The binder covered a patch of helices, loops and a strand on mannosyl-3-phosphoglycerate phosphatase from Enterobacterales, toward the C-terminal end of the sequence shown. All structures and binding outcomes described here were computed, not measured.

Target sequence: MQTRNTKLIIFSDLDGSLLDHETYRWDAAQRWLTRLANEAIPLIITTSKTAAEVEPLQQALGLDDYPYIAENGAIAVLPPTWRTHPEYPRKRMGSGYSIIRTQLEQLHASGFRFKGFGDMSCAEIAEVTGLSEQDARRAQQREASEPLLWLDDASRLPHFRQLLADVGLALTQGGRFYHVMGTQTSKGFTGNWIKTQYIEKYGTDVKTLGLGDGPNDLSLLCTVDCAVLIKGKGNQIVSLPESYAGEQYCTQASGPQGWSEGLDHFIGNGYFSA

Starting minibinder: SKYKGLSPEEAARVVNSFDSPEAVKEFTTDDLEGAIEAFEDLKKRNELWGMGEYYLLLFKDELKRNRQ

The two are predicted to dock like this:
């Protein structure tokens, strides 16, 4: 199937979606990566990882010409082919890391118990995340979000969240870690910003497709025209609200196999034929 | 409704006060109608962020369920 006359951009989560959750490989996605490159369809990584963590993957996946979204939407990184863009090389969508650290230090002084990446050595980050020390160094290079381990009584968490909200920060949960970032940032917000940049670049409207496997993808998936809900770990599938007006597809496979299955469904069947 | 006329910052604060999406089920019909109106207004002004759009859809789902 050939995509013709449709300006399409694709947003994709990494872990458990494009990348296998155990091996970090994408063999089952390679046929689509090759096809998207040949058809010049932008593939925009949208992840919780830092820009430093994404850069080697961006190169390995052959996506150097496209923007990507890091730190759950807090950072949009622009490629060198966009060097004339006013926000080049990157746009921060929320509070900067130093501001976040200052607020967290005040909450430490108020007696809350937690440990953020800014409170850890690289070796400690590697231990709690399971990353190599090299990858932990990349995860440490934060620009607009702070992962933390909650070490206090669970009953104190609502108060902590409220105090963060009072200063414009939100607490979101991502696996073992909570993440502190600006209240209005999300994968969906920054994805919409990228979409508007492409509309300006092309001089025409664009269609969007999103792929993800977890609750942190819902902000993005509810804003796209076509949503691929990839089966997550333990055979869990997140769901979109019934009022979602776009097209959705729940995959049978997880990881990169489900990723390719979703693209087969929407692009392979000619859904985007103009 | 207490949700009428929310700024983007106030709407974000409301959403961020929720422990989970299940919090929407605690809204009365009047609160759901007020929240939907406020979030729709923000959307028309291009001031509704991605989590706000997700919750707008949840509010609509819950309102529909309440009226069954």
């Amino acid at each position: 199937m050939q995509t013709r006359n449709t300006k399409l951009i694709i947003f994709s989560d990494l872990d458990g979606s494009l990348l296998d959750h155990e091996t970090y490989r994408w063999d089952a996605a390679q046929r689509w990566l090759t096809r998207l490159a040949n058809e010049a369809i932008p593939l925009i990584i949208t992840t919780s990882k830092t820009a430093a963590e994404v850069e080697p993957l961006q190169q390995a996946l052959g996506l150097d010409d496209y923007p990507y979204i890091a730190e759950n939407g807090a950072i949009a990184v622009l490629p060198p082919t966009w060097r004339t863009h006013p926000e080049y090389p990157r746009k921060r969508m929320g509070s900067g890391y130093s501001i976040i650290r200052t607020q967290l230090e005040q909450l430490h002084a108020s007696g809350f118990r937690f440990k953020g990446f800014g409170d850890m050595s690289c070796a400690e980050i590697a231990e709690v995340t399971g990353l190599s020390e090299q990858d932990a160094r990349r995860a440490q290079q934060r620009e607009a979000s702070e992962p933390l381990l909650w070490l206090d009584d669970a009953s104190r968490l609502p108060h902590f969240r409220q105090l963060l909200a009072d200063v414009g920060l939100a607490l979101t949960q991502g696996g073992r870690f909570y993440h502190v970032m600006g209240t209005q940032t999300s994968k969906g917000f920054t994805g919409n910003w990228i979409k508007t940049q492409y509309i300006e670049k092309y001089g025409t409207d664009v269609k969007t497709l999103g792929l993800g496997d977890g609750p942190n993808d819902l902000s993005l998936l509810c804003t796209v025209d076509c949503a691929v809900l990839i089966k997550g770990k333990g055979n869990q599938i997140v769901s979109l609200p019934e009022s979602y007006a776009g097209e959705q597809y729940c995959t049978q496979a997880s990881g990169p196999q489900g990723w390719s299955e979703g693209l087969d469904h929407f692009i392979g069947n000619g859904y985007f034929s103009a | 409704s207490k949700y009428k006329g929310l700024s983007p910052e106030e709407a974000a604060r409301v959403v961020n006060s929720f422990d989970s999406p299940e919090a929407v089920k605690e809204f009365t019909t009047d609160d759901l109608e007020g929240a939907i109106e406020a979030f729709e207004d923000l959307k028309k002004r291009n001031e509704l962020w991605g989590m706000g759009e997700y919750y707008l859809l949840l509010f609509k789902d819950e309102l529909k369920r309440n009226r069954q």

The 68-residue binder reached this surface through helix 1, helix 4 and the loop leading into helix 4. Below, residues numbered up to 68 are the binder's, and higher numbers are the target's. Each round mutated the reference, meaning the best design so far, and was compared with it.

Round 1 combined Glu53Arg and Lys60Val in helix 4, where the glutamate lay against target Thr223 and the lysine against Ser243. With these mutations, the design ranked far below the reference as a predicted binder. It could not be placed reliably on the target, and the charge reversal could not be separated from the loss of the lysine.

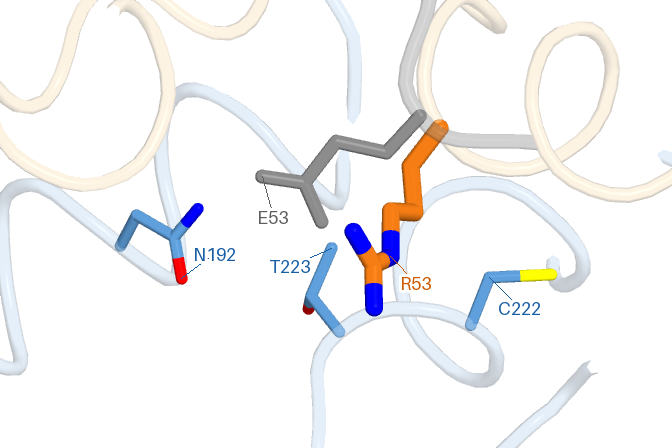
Glu53Arg by target Asn192, Cys222 and Thr223, with the old side chain gray, the new one orange and target residues blue. The close-ups each come from a single predicted structure, whose polar contacts are dashed; the text goes by what most predictions agree on, which may be fewer bonds.

Round 2 paired Ala11Val, at a helix 1 site without lasting target contact, with Trp49Phe, where the loop tryptophan rested on Gln184 and Phe189. According to the prediction, the pair made the binder far better at holding the target, and it became the reference. Phe49 kept the same partners, the Gly50 backbone gained hydrogen bonds to Ser186 and the Gln184 backbone, and Asp19 reached Pro158. The smaller ring may have let the loop settle closer, though Val11 could also have contributed.

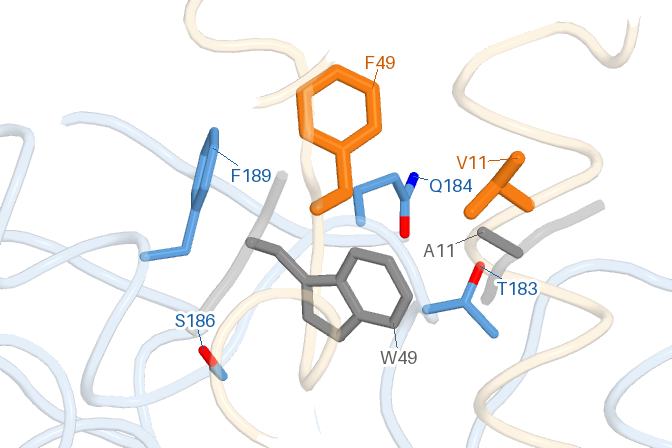
Trp49Phe and Ala11Val, with target Gln184, Ser186 and Phe189.

Round 3 made Phe18Asp, Glu53Arg, Tyr54Pro and Asp61Glu. In the reference, loop residue Phe18 grazed Arg161, Glu53 hydrogen-bonded to Asn192, and Tyr54 covered Leu218 and Pro241. Asp61 hydrogen-bonded to Ser243 and the backbone of Glu242 and Ser243. The variant was predicted to bind far less strongly. No dependable complex emerged, and proline plausibly disrupted helix 4.

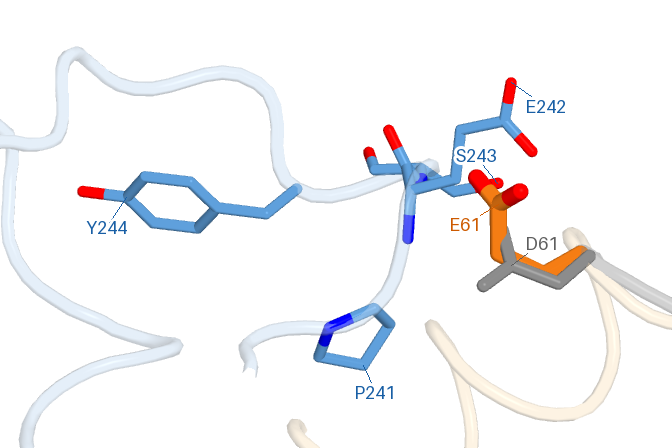
Asp61Glu laid onto the reference pose, by target Pro241 through Tyr244.

Round 4 brought Asn16Gln, Asn46Gly, Glu53Tyr and Lys64Arg. Asn16 in helix 1 had met Ala170 and Thr183, loop residue Asn46 had brushed Phe189, Glu53 had bonded to Asn192, and Lys64 had lacked a steady partner. Predicted engagement of the target waned. Gln16 only skimmed Thr183, and Tyr53 lay on Cys222 and Thr223 without the hydrogen bond. These losses apparently outweighed new polar links, including Arg64 to Ser243 and an Arg65 salt bridge to Glu242.

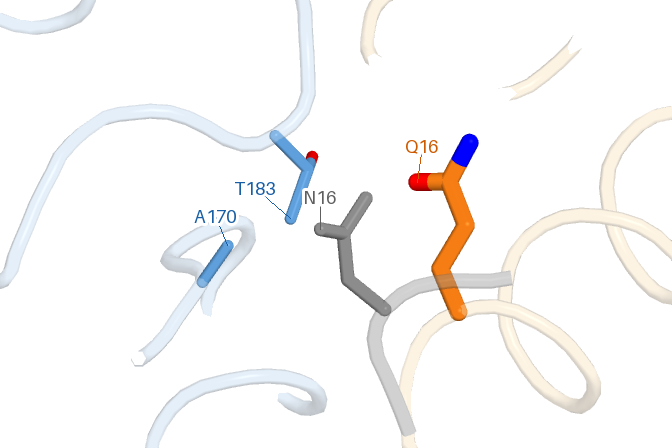
Asn16Gln beside target Ala170 and Thr183.

Round 5 tried Arg13Leu in helix 1 and Leu58Phe in helix 4. The arginine had touched Ala165 and Gly168, and the leucine Pro241. The substitutions reduced predicted affinity. Phe58 stayed on Pro241, but Leu13 hardly reached Ala165, and Ala12, Asn16 and Asp19 lost contacts, suggesting that helix 1 had loosened.

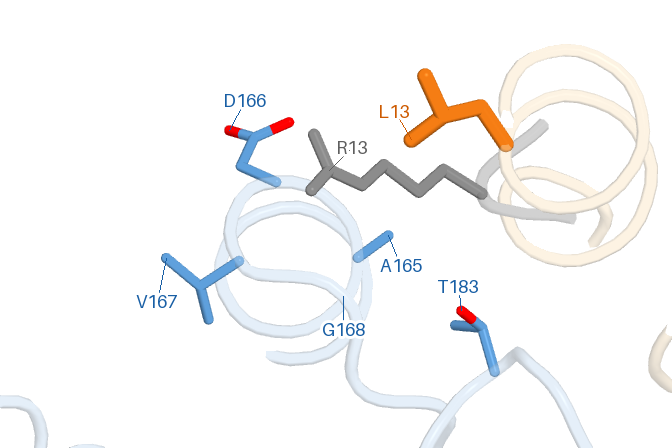
Arg13Leu near target Ala165, Gly168 and Thr183.

Round 6 introduced Ser17Ile, Thr28Ser, Phe49Ile and Glu53Phe. Ser17 had grazed Arg161, Gln162 and Ala165, Thr28 in helix 2 had no steady contact, Phe49 had rested on Gln184 and Phe189, and Glu53 had met Asn192 and Thr223. With these mutations, the design likely ranked alongside the reference as a predicted binder, and it was not adopted. Ile49 kept the ring's partners, Ile17 met Gln162, and Phe53 covered Cys222 and Thr223. Added packing may have offset the missing hydrogen bond.

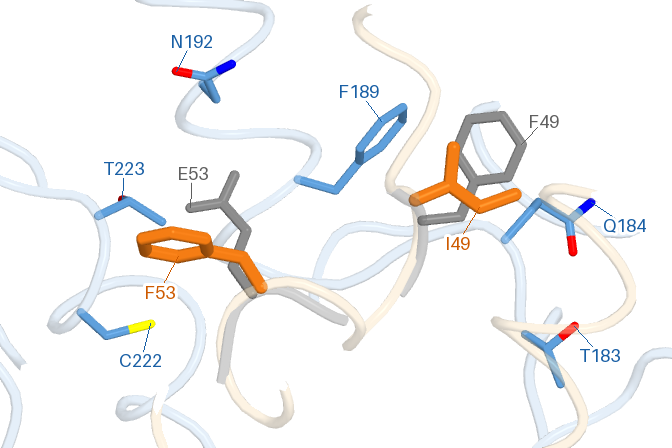
Phe49Ile and Glu53Phe, with target Gln184, Phe189, Cys222 and Thr223.

Round 7 made Ala12Ser and Asn16Trp, both at sites touching Thr183, plus Glu53His and Asp61Leu, replacing the acids bonded to Asn192 and Ser243. The prediction had the binder far worse at holding the target. Its placement was uncertain, but leucine could not have accepted the aspartate's hydrogen bonds, and tryptophan may have been too bulky.

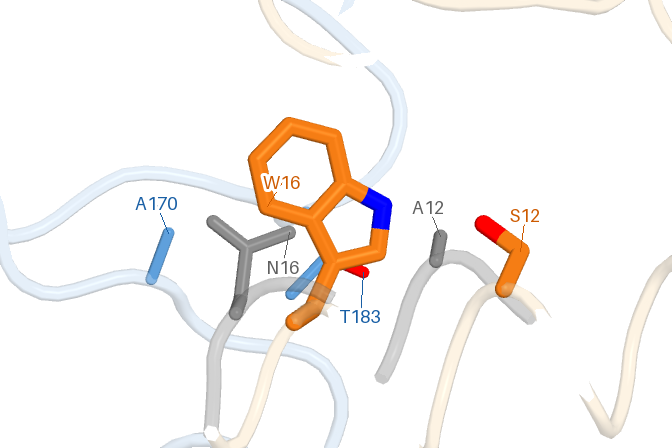
Asn16Trp and Ala12Ser laid onto the reference pose, by target Ala170 and Thr183.

Round 8 combined Gly50His, Met51Leu, Tyr54Leu and Lys60Tyr. Gly50 had bonded to Gln184 and Ser186, while Met51 had lain on Ser219, Tyr54 on Leu218 and Pro241, and Lys60 on Ser243. In the model, the variant bound far less strongly. His50 reached Ala170 but lost the Gln184 backbone bond, and Leu51 and Tyr60 kept only glancing contacts. The loop may have needed glycine's small size or flexibility.

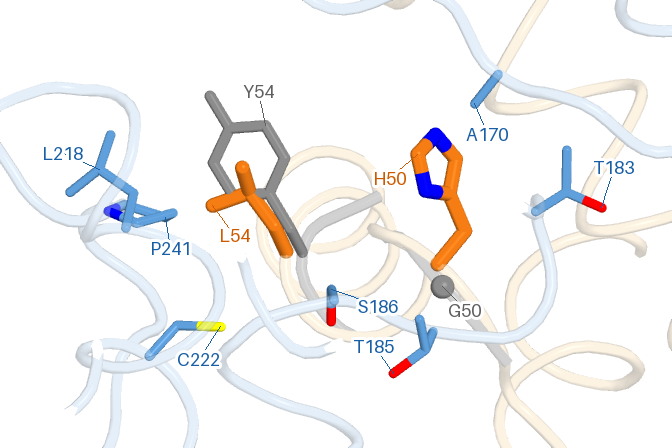
Gly50His and Tyr54Leu, with target Ala170, Ser186, Leu218 and Pro241.

Round 9 placed Val15Ile, Thr28Ala, Ala38Gln and Arg65Lys in helices 1 through 4 respectively, all at sites without steady target contact. Predicted engagement intensified, and this variant became the reference. The new residues made no lasting contact either, so the interface did not explain the gain.

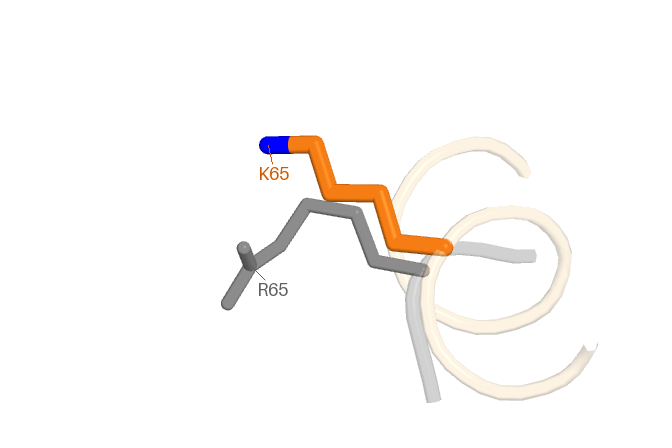
Arg65Lys, with no target residue near enough to draw.

Round 10 tested Phe49Tyr, Met51Tyr, Tyr54Met and Asp61Phe, whose original residues had partners including Phe189, Ser219, Leu218 and Ser243, respectively. The substitutions sharply reduced expected affinity. No trustworthy pose remained, so the loss of Asp61's hydrogen bonding was only one candidate cause.

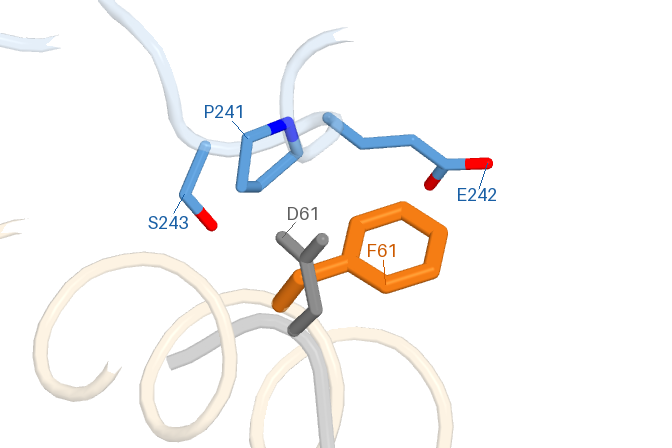
Asp61Phe laid onto the reference pose, by target Pro241, Glu242 and Ser243.

Round 11 made Asn16Gln, Ser17Ile, Gly34Glu and Phe49Ile. Asn16 had touched Ala170 and Thr183, Ser17 had skimmed the helix around Gln162, Gly34 in helix 3 had no steady partner, and Phe49 had met Gln184 and Phe189. With these mutations, the design likely ranked below the reference in predicted binding. Gln16 and Ile49 retained those partners and Ile17 settled on Gln162, leaving no clear explanation in the contacts. Both isoleucines had appeared in the neutral round 6, which tentatively implicated Gln16 or Glu34.

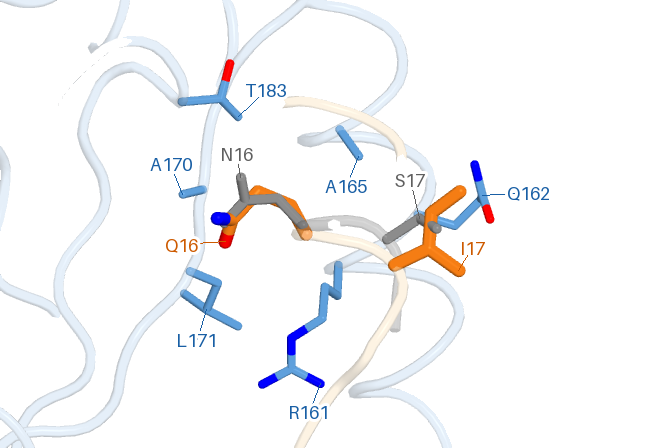
Asn16Gln and Ser17Ile, with target Gln162, Ala170 and Thr183.

Round 12 brought Asn16Tyr, Asp19Leu, Met51Gln and Glu53Arg. Asn16 had lain on Ala170 and Thr183, Asp19 lightly on Pro158 and Arg161, Met51 on Ser219, and Glu53 by Asn192 and Thr223. According to the prediction, the binder became far worse at holding the target. As with the earlier Arg53 variants, its position was unresolved, casting suspicion on arginine there without isolating it.

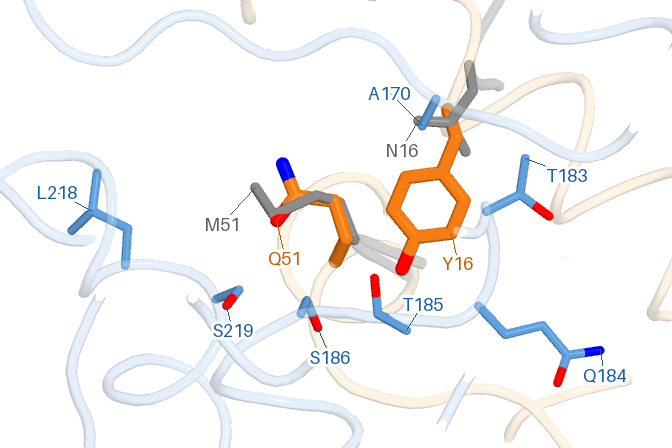
Asn16Tyr and Met51Gln, with target Ala170, Thr183 and Ser219.

Round 13 shortened side chains through Phe49Leu, Glu53Asp, Tyr54Ser and Leu58Val, at sites that had contacted Phe189, Asn192, Leu218 and Pro241, respectively. The variant was computed to bind far less strongly. Leu49 held its partners, but Asp53 lost the Asn192 bond, and Ser54 and Val58 scarcely reached the target. Thinner hydrophobic packing over Leu218 and Pro241 probably contributed.

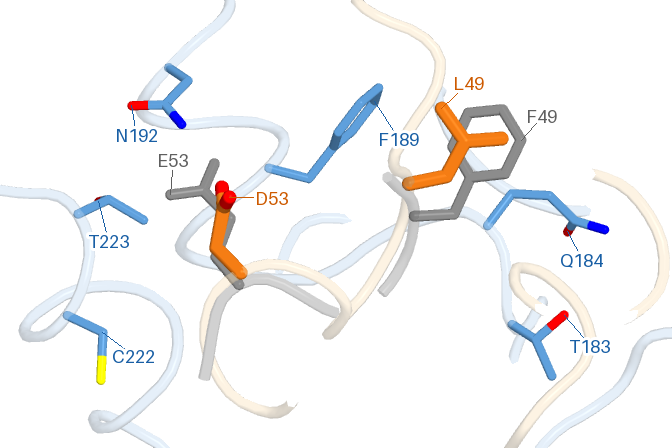
Phe49Leu and Glu53Asp, with target Gln184, Phe189, Asn192 and Thr223.

Round 14 combined Asp19Leu, Phe49Ala, Met51His and Leu58Phe. Asp19 had brushed Pro158 and Arg161, while Phe49 had covered Gln184 and Phe189, Met51 had met Ser219, and Leu58 had touched Pro241. Modelled engagement waned steeply. Leu19 rested on Arg161 and Leu171, and His51 added Ser186, but Ala49 lost Phe189 and Phe58 only grazed Pro241. Alanine was probably too short to cover the target's aromatic ring.

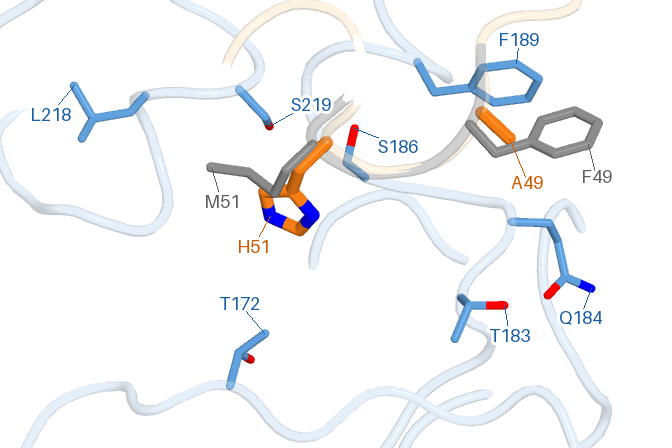
Met51His and Phe49Ala, with target Gln184, Ser186, Phe189 and Ser219.

Round 15 paired Glu53Ser with Asp61Trp, replacing the hydrogen-bond partners of Asn192 and the Ser243 loop. The substitutions greatly reduced predicted affinity. The binder found no reliable placement, possibly because helix 4 had lost its polar anchors.

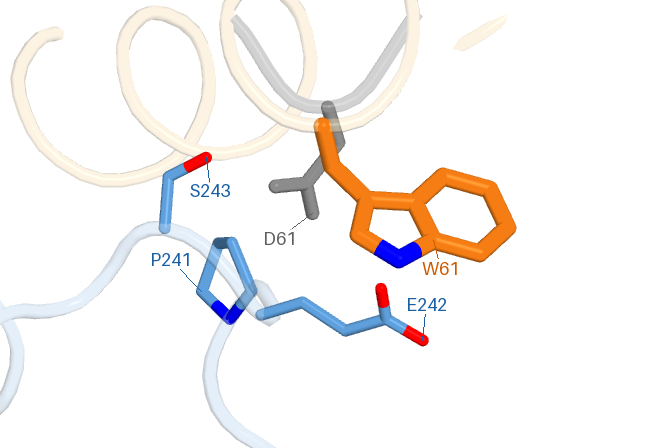
Asp61Trp laid onto the reference pose, by target Pro241, Glu242 and Ser243.

Round 16 made Arg13Lys and Lys60Ile, where the old residues had touched Ala165 and Ser243, respectively. With this pair, the design ranked far below the reference as a predicted binder. Ile60 still met Ser243, and helix 4 gained contacts, but Lys13 had no steady partner, Asn16 left Ala170 and Thr183, and Gly50 lost its Gln184 bond. Together with round 5, this suggested that arginine helped seat helix 1 through more than charge alone.

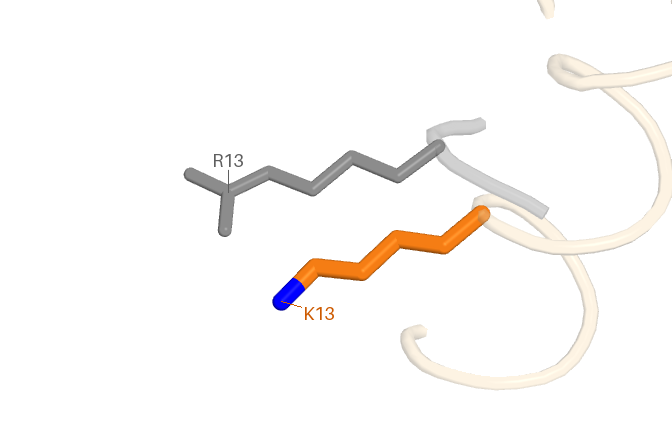
Arg13Lys, with the old binder laid onto the new pose and no target residue near enough to draw.

The best design was that of round 9, carrying Ala11Val, Val15Ile, Thr28Ala, Ala38Gln, Trp49Phe and Arg65Lys. It ranked far above the start, with a confidently predicted interface.

Final sequence: SKYKGLSPEEVARVINSFDSPEAVKEFATDDLEGAIEQFEDLKKRNELFGMGEYYLLLFKDELKKNRQ

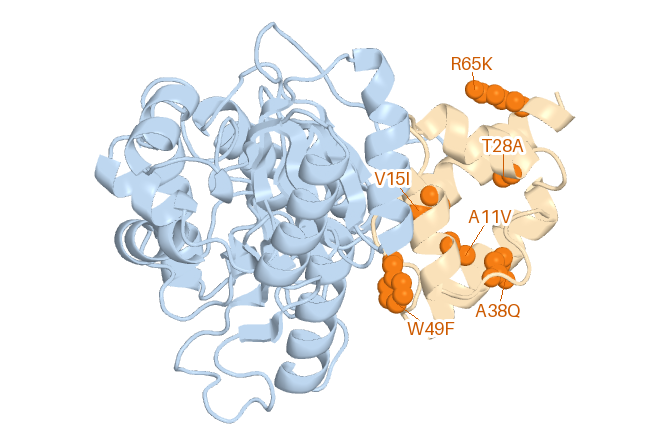
The final complex, with the target pale blue, the binder pale orange and side chains differing from the start as orange spheres.

Because mutations always came in groups, preferences at single positions remained inferences. In the binder's loop, the predictions favored phenylalanine at 49 against target Gln184 and Phe189, with isoleucine a possible alternative, then glycine at 50 for backbone hydrogen bonding and methionine at 51 on Ser219. In helix 4, they favored Tyr54, the unvaried Leu57 and Leu58 packed around Pro241, Lys60 on Ser243, and a short hydrogen-bond acceptor, Asp61, despite the like charge of nearby Glu242. Position 53 suited glutamate reaching Asn192, although phenylalanine was tolerated in one combination. In helix 1, they favored the long Arg13 on Ala165 and the compact Asn16 on Ala170 and Thr183. They disfavored designs that put arginine at 53, shrank Tyr54, added a side chain at 50, or replaced Arg13 or Asp61.